The binder covered a patch of a thioesterase domain-containing protein from Sulfoacidibacillus where several loops met helix and strand residues, forming a mixed surface of aromatic, aliphatic and charged side chains.

Target sequence: MMHDSREKEKQVYLQKLADFDAEDLLVALHAAEASRENRGEHGFYFLHHFLGEKQVEIAGYDASIQLPVNQLVLNPLNMLHGGVTALLCDNVMGLASFLDKKRPGVTLDLHIRYHQPIRGTHTTARAKVISSGGRINITTCEVVDETGKVMATATGSFYHKV

Starting minibinder, 94 residues: MTIRSSAERTQTDDEIVLDMNFIARDDDSGHEYPATAHVVIEKDDDGRPDADIAPDVEEDEGGDQSVPNKVLVRVFMRARRAVQENLEAAEELR

A model of the two together, with the target as the first chain:
């Protein structure tokens, strides 16, 4: 019963997809591939795969994430969307906090300061835990361009159940 | 990086218990990191399924080398997926 229902739903989706131009179908395919990756062996969270985030190691930082800058993340001025920059900061500071506490936390606050517009093909956010409390971590983050220039900074607080 | 896992699942009226074993392999070095997780899924005070996920990843022999961050993250994410796969059953707990 559930299998038959799923197959009927799939046929409806395929019929609806026929009405889209190839350019829009490419975006839909990208999202579907990200969803499949997220369910696979290397799954993290959907936005990680959809945005193409890549965890990297940078000496002196507790966590770092590289983000490709492509059409999916641009604002109307063709620069990295400030909200996506903030999401990247939250993700990398949250990861740094997770690695410190060995369990997930929730964001209590996020303060971001945008220094300069981010352009180019990728950007990197790198974070540290600067105060590790019993339940609350205070974190800091830098967002750098391809040359290592600081383009944004952020701070955040994370709550961890103990 | 690759990870192999297995789980023993026990369910009572009040809880689902997952006893998980992992072997995480760092494909760059070839080194393997055994890990375990004991997770109890039960309803919180609001009647919603809840679980505390805190895997234990074994350090290298001698204790001089820390577990790589990528191993810690991957083990946690695999354990979290196992919990997510049991959330529908957990809604039926008392």
């Amino acid at each position: 019963m559930m299998h038959d229902s799923r197959e009927k739903e799939k046929q409806v989706y395929l019929q609806k997809l026929a009405d889209f131009d190839a350019e829009d179908l490419l975006v839909a395919l990208h999202a579907a591939e990200a969803s499949r990756e997220n369910r696979g062996e290397h799954g993290f969270y959907f936005l990680h795969h959809f945005l193409g985030e890549k965890q990297v190691e940078i000496a002196g930082y507790d966590a770092s994430i590289q983000l490709p800058v492509n059409q999916l993340v641009l604002n109307p001025l063709n620069m990295l969307h400030g909200g996506v920059t903030a999401l990247l900061c939250d993700n990398v500071m949250g990861l740094a906090s997770f690695l410190d506490k060995k369990r997930p936390g929730v964001t209590l606050d996020l303060h971001i300061r945008y220094h300069q517009p981010i352009r180019g093909t990728h950007t990197t956010a790198r974070a540290k835990v600067i105060s590790s409390g019993g339940r609350i971590n205070i974190t800091t983050c830098e967002v750098v361009d391809e040359t290592g220039k600081v383009m944004a900074t952020a701070t955040g607080s994370f709550y961890h159940k103990v | 990086m690759t990870i192999r896992s297995s789980a023993e699942r026990t369910q009572t009226d009040d809880e689902i218990v997952l006893d998980m074993n992992f072997i995480a392999r760092d494909d760059d070095s070839g080194h393997e990191y055994p890990a375990t997780a004991h997770v109890v899924i039960e309803k919180d005070d609001d009647g919603r399924p809840d679980a505390d996920i805190a895997p234990d990843v074994e350090e290298d022999e001698g204790g001089d080398q820390s577990v790589p961050n990528k191993v810690l993250v991957r083990v946690f994410m695999r354990a979290r997926r196992a919990v997510q796969e049991n959330l529908e059953a957990a809604e039926e707990l008392r």

All structures and effects on binding were computed, and none was measured. Each variant was made from and compared with the template, the best design up to that point. The first template was the starting design, which could not be placed on the target with confidence.

## Variant 1

Binding was modelled for Glu8Thr + Asn69Ser + Val73Tyr, which weakened it. Binder position 8 lay in the first strand, and positions 69 and 73 in the helix. Neither design had a reliable placement, so contacts could not explain the loss.

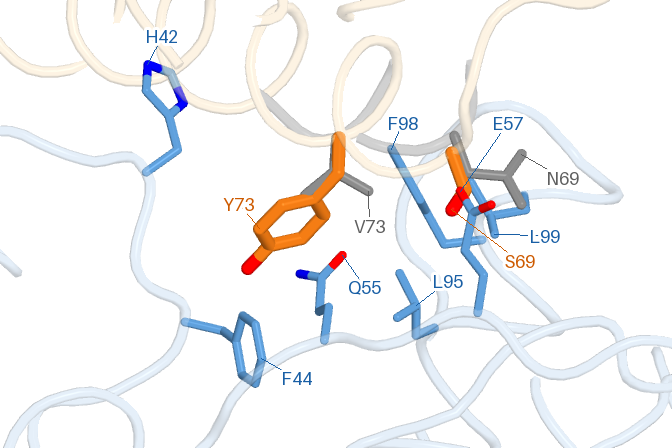
Val73Tyr and Asn69Ser with target residues including Phe44, Phe98 and Leu99; old side chains are gray, new ones orange and target residues blue. These views use one predicted model apiece and draw its polar contacts as dashes; a bond that most other predictions lack is treated as absent in the text.

## Variant 2

Introduced into the binder helix, Phe76Tyr left predicted affinity about the same. The mutation added a hydroxyl to the aromatic ring, but the binding mode remained uncertain and the template was kept.

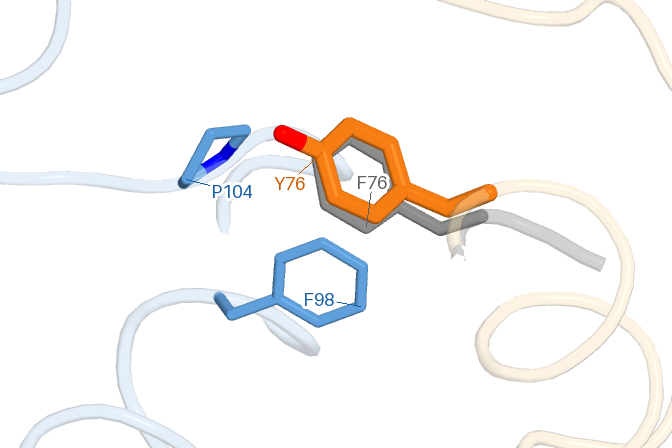
Phe76Tyr with target Phe98 and Pro104.

## Variant 3

The Asn69Tyr + Arg81Gln variant was dropped, as it was predicted to bind worse. It added a bulky ring to the helix and removed a positive charge. Without a dependable complex, neither change could be tied to the result.

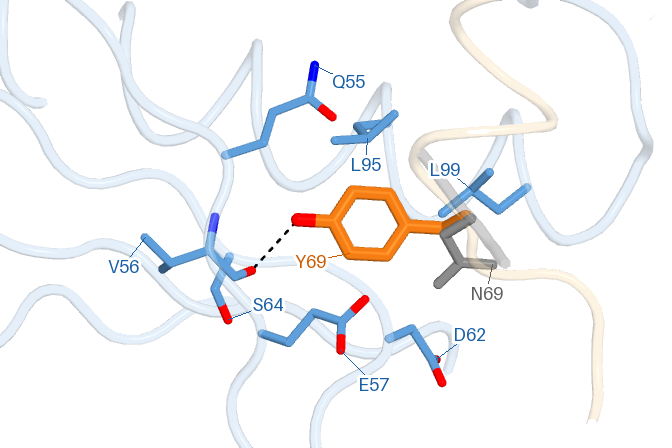
Asn69Tyr with target residues including Glu57, Leu95 and Leu99.

## Variant 4

The Asp52Lys + Asn69Asp form was predicted to grip the target about as tightly as the template. Reversing a charge in the fourth strand and adding an acid to the helix left the placement unresolved, and neither mutation was retained.

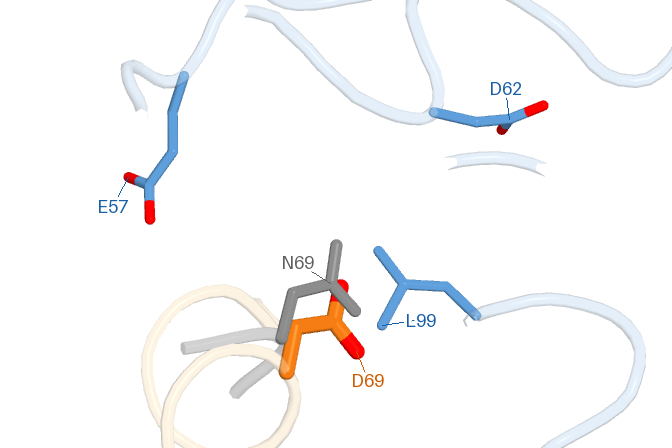
Asn69Asp with target Glu57, Asp62 and Leu99.

## Variant 5

Val73Glu + Arg81Trp was unfavorable for computed binding. On the helix, a small hydrophobic residue became acidic and a basic one became aromatic. No trustworthy contacts were available to explain the decline, and the starting design remained the template.

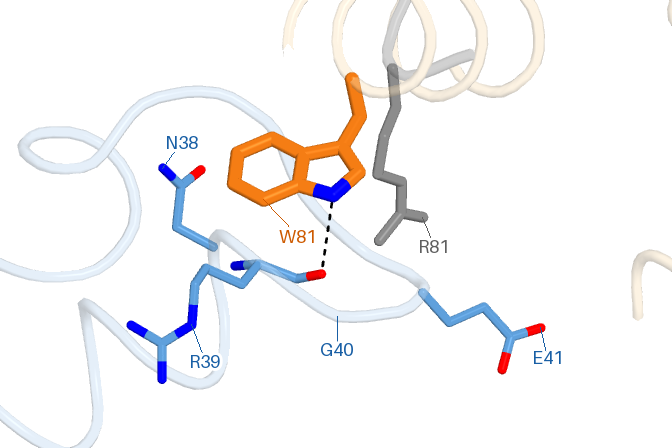
Arg81Trp with target Asn38, Arg39, Gly40 and Glu41.

## Variant 6

Binding was evaluated for Asp50Trp + Arg74Tyr + Met77His, which was predicted to help. This variant became the template and, unlike its parent, took up a defined position on the target. Binder Trp50, in the fourth strand, lay against target Lys161. From the helix, Tyr74 rested on target Glu41 and His42, while His77 met target Phe44.

Aromatic rings offer broad faces to other rings and to the carbon chains of charged residues, which may have helped seat the binder. This comparison alone did not show which mutation mattered.

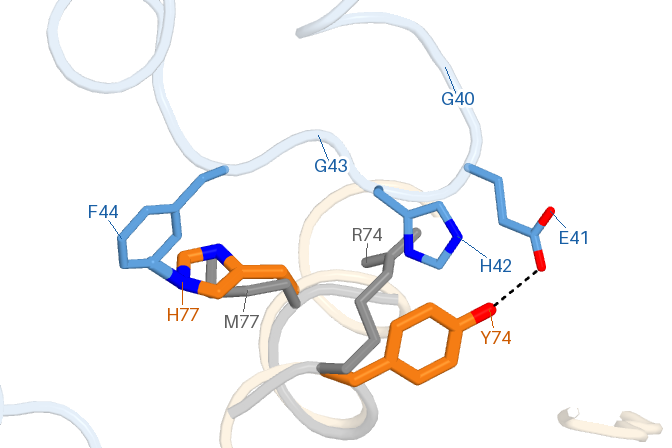
Arg74Tyr and Met77His with the target segment from Gly40 to Phe44.

## Variant 7

Introduced into the new template, Ser66Asn + Arg81Asp severely compromised predicted affinity. In the template helix, Ser66 touched target Glu57, while Arg81 lay along target Arg39 and hydrogen-bonded to the backbone of Asn38 and Arg39. The variant lost its defined placement. Aspartate is short and cannot donate hydrogen bonds as arginine does, a plausible cause, although the change at position 66 may also have contributed.

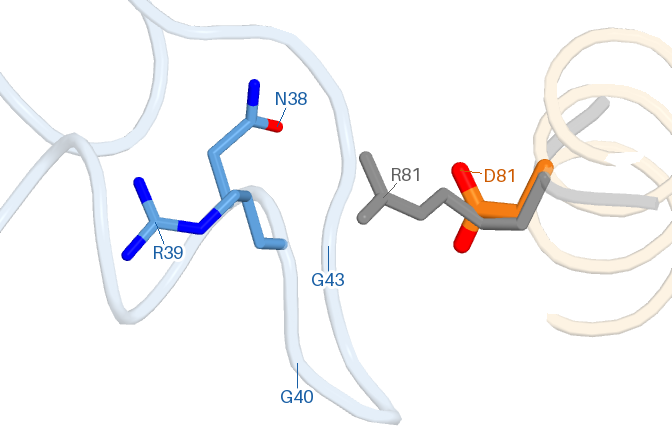
Arg81Asp, with the variant laid onto the template's pose, beside target Asn38, Arg39, Gly40 and Gly43.

## Variant 8

The Ala54Pro + His77Met variant was discarded for weaker predicted binding. Binder Ala54 had only grazed target Arg103, and His77 had leaned on target Phe44. After mutation, the complex could no longer be modelled reliably. Proline removes a backbone hydrogen-bond donor and may have disturbed the fourth strand, but the two mutations were not separated.

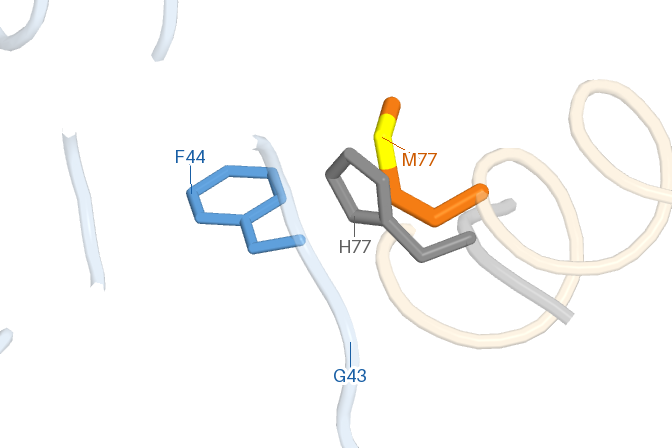
His77Met with target Gly43 and Phe44.

## Variant 9

The Val73Ala form was predicted to hold the target far less tightly. Binder Val73 had reached from the helix to target Phe44 and Phe98, and with alanine there the binder had no well-defined position. Because this mutation stood alone, the loss could be assigned to position 73. Valine's branched hydrocarbon probably filled space against the target's rings that a single methyl group could not.

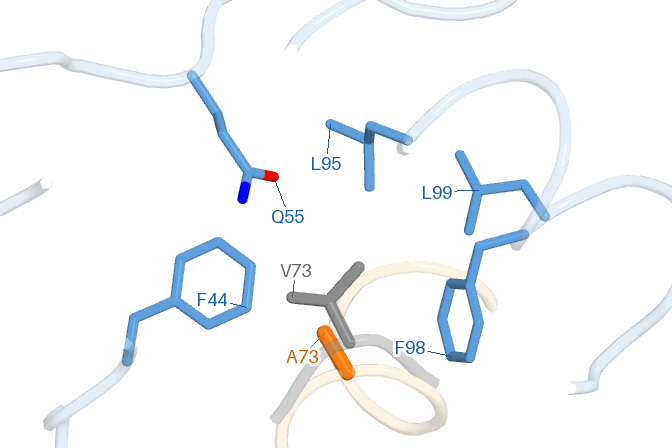
Val73Ala with target residues including Phe44, Leu95 and Phe98.

## Variant 10

Trp50Gln + Pro55Gln + Arg81Ser was strongly unfavorable for modelled binding. In the template, binder Trp50 had contacted target Lys161, Pro55 had sat against target Phe98, and Arg81 had bonded to the target backbone at Asn38 and Arg39. The variant could not be placed with confidence. Lost nonpolar packing and serine's short reach were both possible causes.

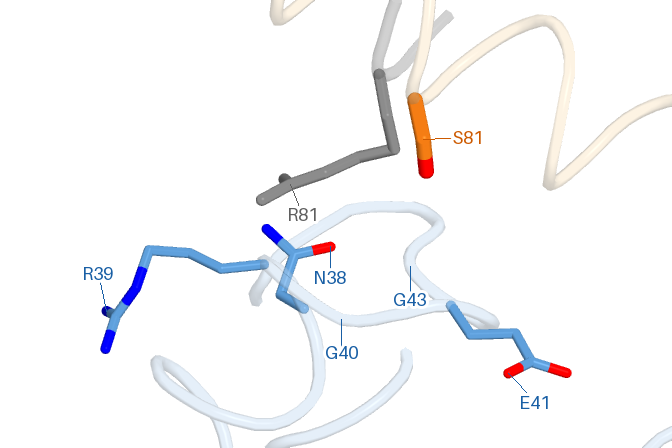
Arg81Ser with target residues including Asn38, Arg39 and Gly40.

## Variant 11

Binding was computed for Trp50Asp + His77Met, which improved it, and the variant became the template. Both mutations restored starting residues. Binder Asp50 formed a salt bridge with target Lys161 where tryptophan had only packed, and Met77 took over the contact with target Phe44. An acid complements lysine, and flexible, nonpolar methionine fits well against a phenyl ring, so either could have contributed.

The template now differed from the start only by Arg74Tyr, which was therefore sufficient for the predicted gain so far. The result also suggested that proline had been the liability in variant 8.

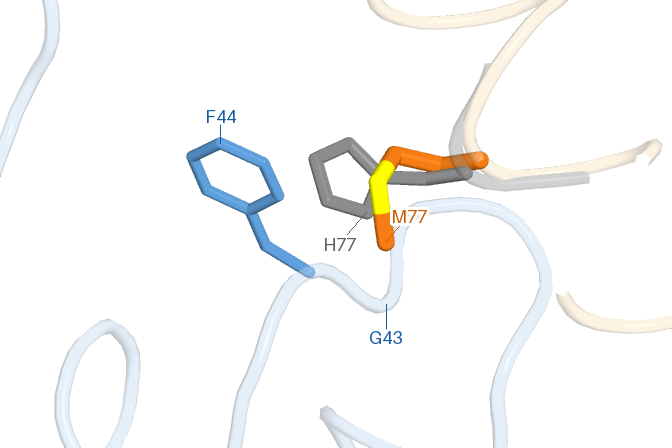
His77Met alongside target Gly43 and Phe44.

## Variant 12

Introduced into the binder helix, Pro68Glu greatly improved predicted affinity and was carried forward. Neither proline nor glutamate made a consistent contact with the target, but nearby residues gained them. Binder Gln65 settled against target Tyr61, and binder Ser66 and Asn69 formed hydrogen bonds to the backbone of target Gly60. Farther along the helix, Val73 lost its contact with target Phe44, and Tyr74 its contact with target Glu41.

The benefit thus appeared indirect. Proline restricts the backbone and lacks an amide hydrogen, whereas glutamate is readily accommodated in helices. The exchange may have let the early part of the helix adjust to the target loop.

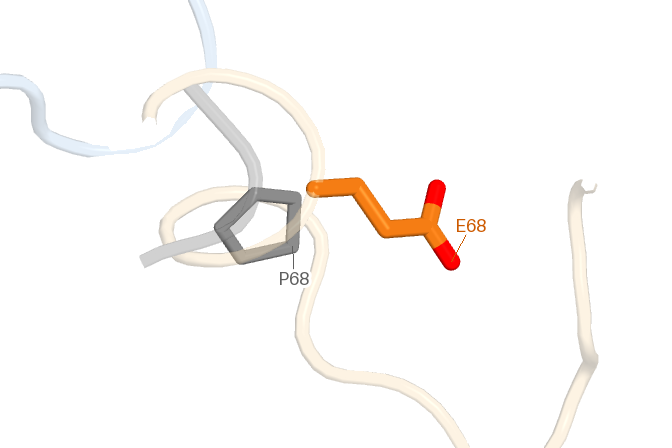
Pro68Glu, with no target residue close enough to be drawn.

## Variant 13

The Ala54Glu + Pro55Arg + Phe76Trp variant was rejected, with much weaker predicted binding. Binder Glu54 lacked even alanine's slight contact with target Arg103. Binder Pro55 had brushed target Phe98, Lys102 and Arg103; arginine there hydrogen-bonded to the backbone of Lys102 but brought its positive charge close to Arg103. Binder Trp76 kept phenylalanine's partners, target Phe98 and Pro104, and binder Arg81 gained contacts with target Asn38 and Arg39.

Charge repulsion, the loss of proline's rigidity or the larger ring could each have outweighed the new contacts.

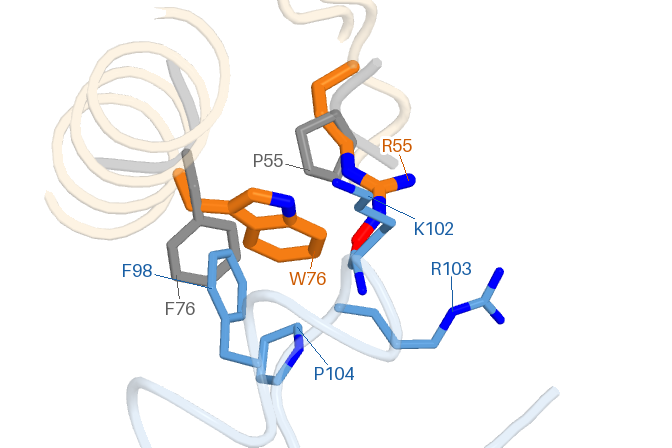
Phe76Trp and Pro55Arg with target Phe98, Lys102, Arg103 and Pro104.

## Variant 14

The Ala54Tyr + Leu72Phe + Arg80Met form was predicted to grip the target much less tightly. Binder Tyr54 gave up alanine's marginal contact with target Arg103, and Phe72 met the same target residues as leucine, Phe98 and Lys102. Binder Arg80 had hydrogen-bonded to the backbone of target Phe44, whereas methionine found no stable partner. Neighboring Arg81 also lost its bond to target Gly40.

Methionine's side chain cannot replace arginine as a donor, so poorer anchoring to this loop was a reasonable explanation, though no mutation was tested alone.

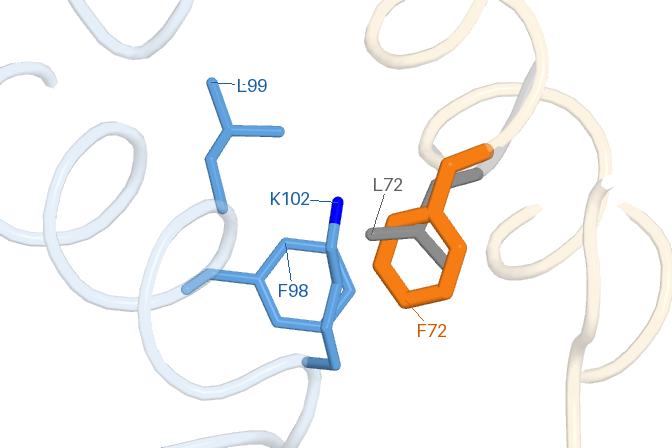
Leu72Phe with target Phe98, Leu99 and Lys102.

## Variant 15

Arg81Asn was roughly neutral for predicted binding, and the template kept arginine. Binder Arg81 had bonded to the backbone of target Gly40 and Glu41 and rested against Glu41. Asparagine preserved only the bond to Gly40. However, binder Arg78 picked up backbone bonds to both target residues, and binder Tyr74 regained its contact with Glu41. A shorter donor seemed tolerable, perhaps because its neighbors on the helix compensated.

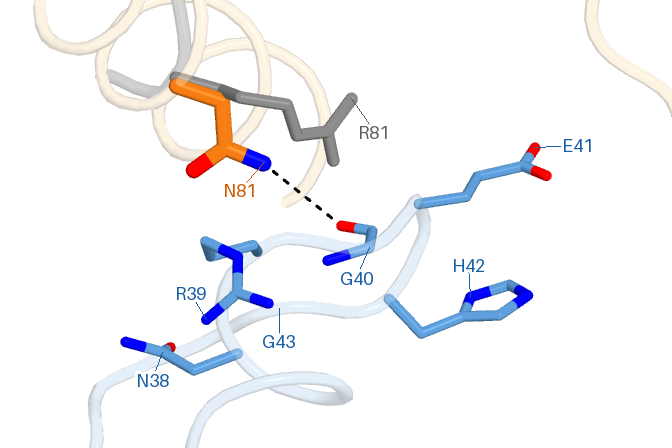
Arg81Asn with the target segment from Asn38 to Gly43.

## Variant 16

Binding was modelled for Pro55Glu, which hurt it badly. In the fourth strand, proline's light contacts with target Phe98, Lys102 and Arg103 gave way to glutamate lying against Phe98, with no salt bridge to either basic residue. Binder Val73 gained a contact with target Ile58, while binder Arg81 lost its bond to target Gly40.

Every variant that replaced Pro55, whether with glutamine, arginine or glutamate, fared far worse, although only this one isolated the position. The site probably suited a compact, rigid, nonpolar residue better than a long polar one of any charge.

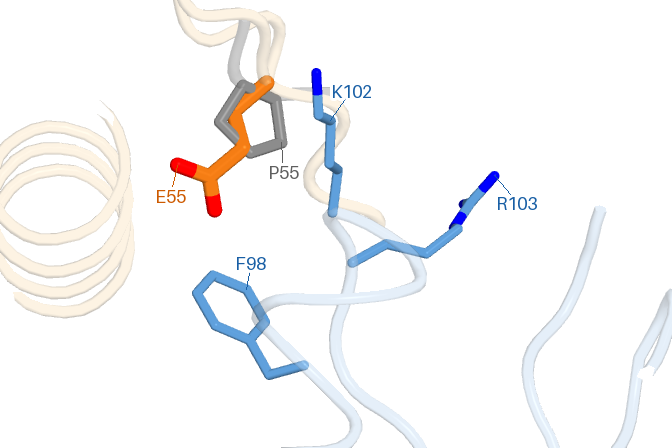
Pro55Glu with target Phe98, Lys102 and Arg103.

## Final design

The best design overall was variant 12, which differed from the start by Pro68Glu + Arg74Tyr. It was predicted to bind far better than the starting design, and its interface was modelled with confidence.

Final sequence: MTIRSSAERTQTDDEIVLDMNFIARDDDSGHEYPATAHVVIEKDDDGRPDADIAPDVEEDEGGDQSVENKVLVYVFMRARRAVQENLEAAEELR

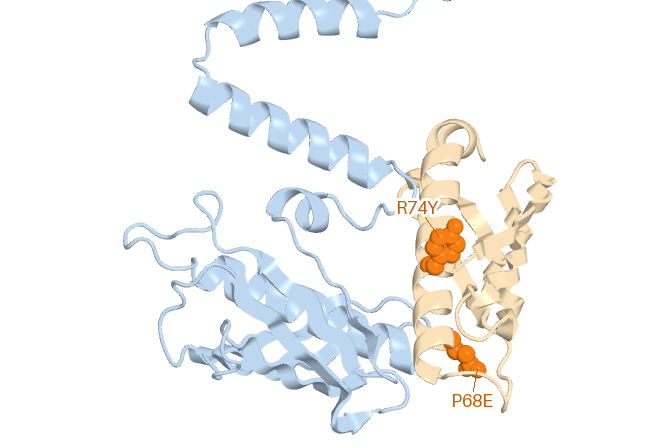
The final complex, with the target in pale blue, the binder in pale orange and the side chains that differ from the start as orange spheres.

## What the predictions favored

The predictions favored a binder helix with a nonpolar center facing the target's phenylalanines. Binder Leu72, Val73 and Phe76 gathered on target Phe98, with Leu72 also reaching Lys102 and Phe76 reaching Pro104, while binder Met77 covered target Phe44. Position 73 appeared to need more bulk than alanine offered.

Polar residues flanked this center and bonded mainly to the target's backbone. On one side, binder Ser66 and Asn69 engaged target Gly60, supported by binder Gln65 on target Tyr61 and binder Lys70 on target Ile58. Asn69 also met target Leu99 and Lys102. On the other side, binder Arg80 and Arg81 supplied donors to the target loop from Gly40 to Phe44, and asparagine served about as well at position 81.

Outside these main contacts, the predictions favored tyrosine over arginine at binder position 74, glutamate over proline at 68, and keeping proline at 55. The clearest changes to avoid were shrinking Val73 and placing glutamate at 55. Removing the donor at 80, placing aspartate or serine at 81, substituting Ala54 and enlarging Leu72 or Phe76 to a new ring also accompanied weaker predicted binding, but only in combination with other mutations.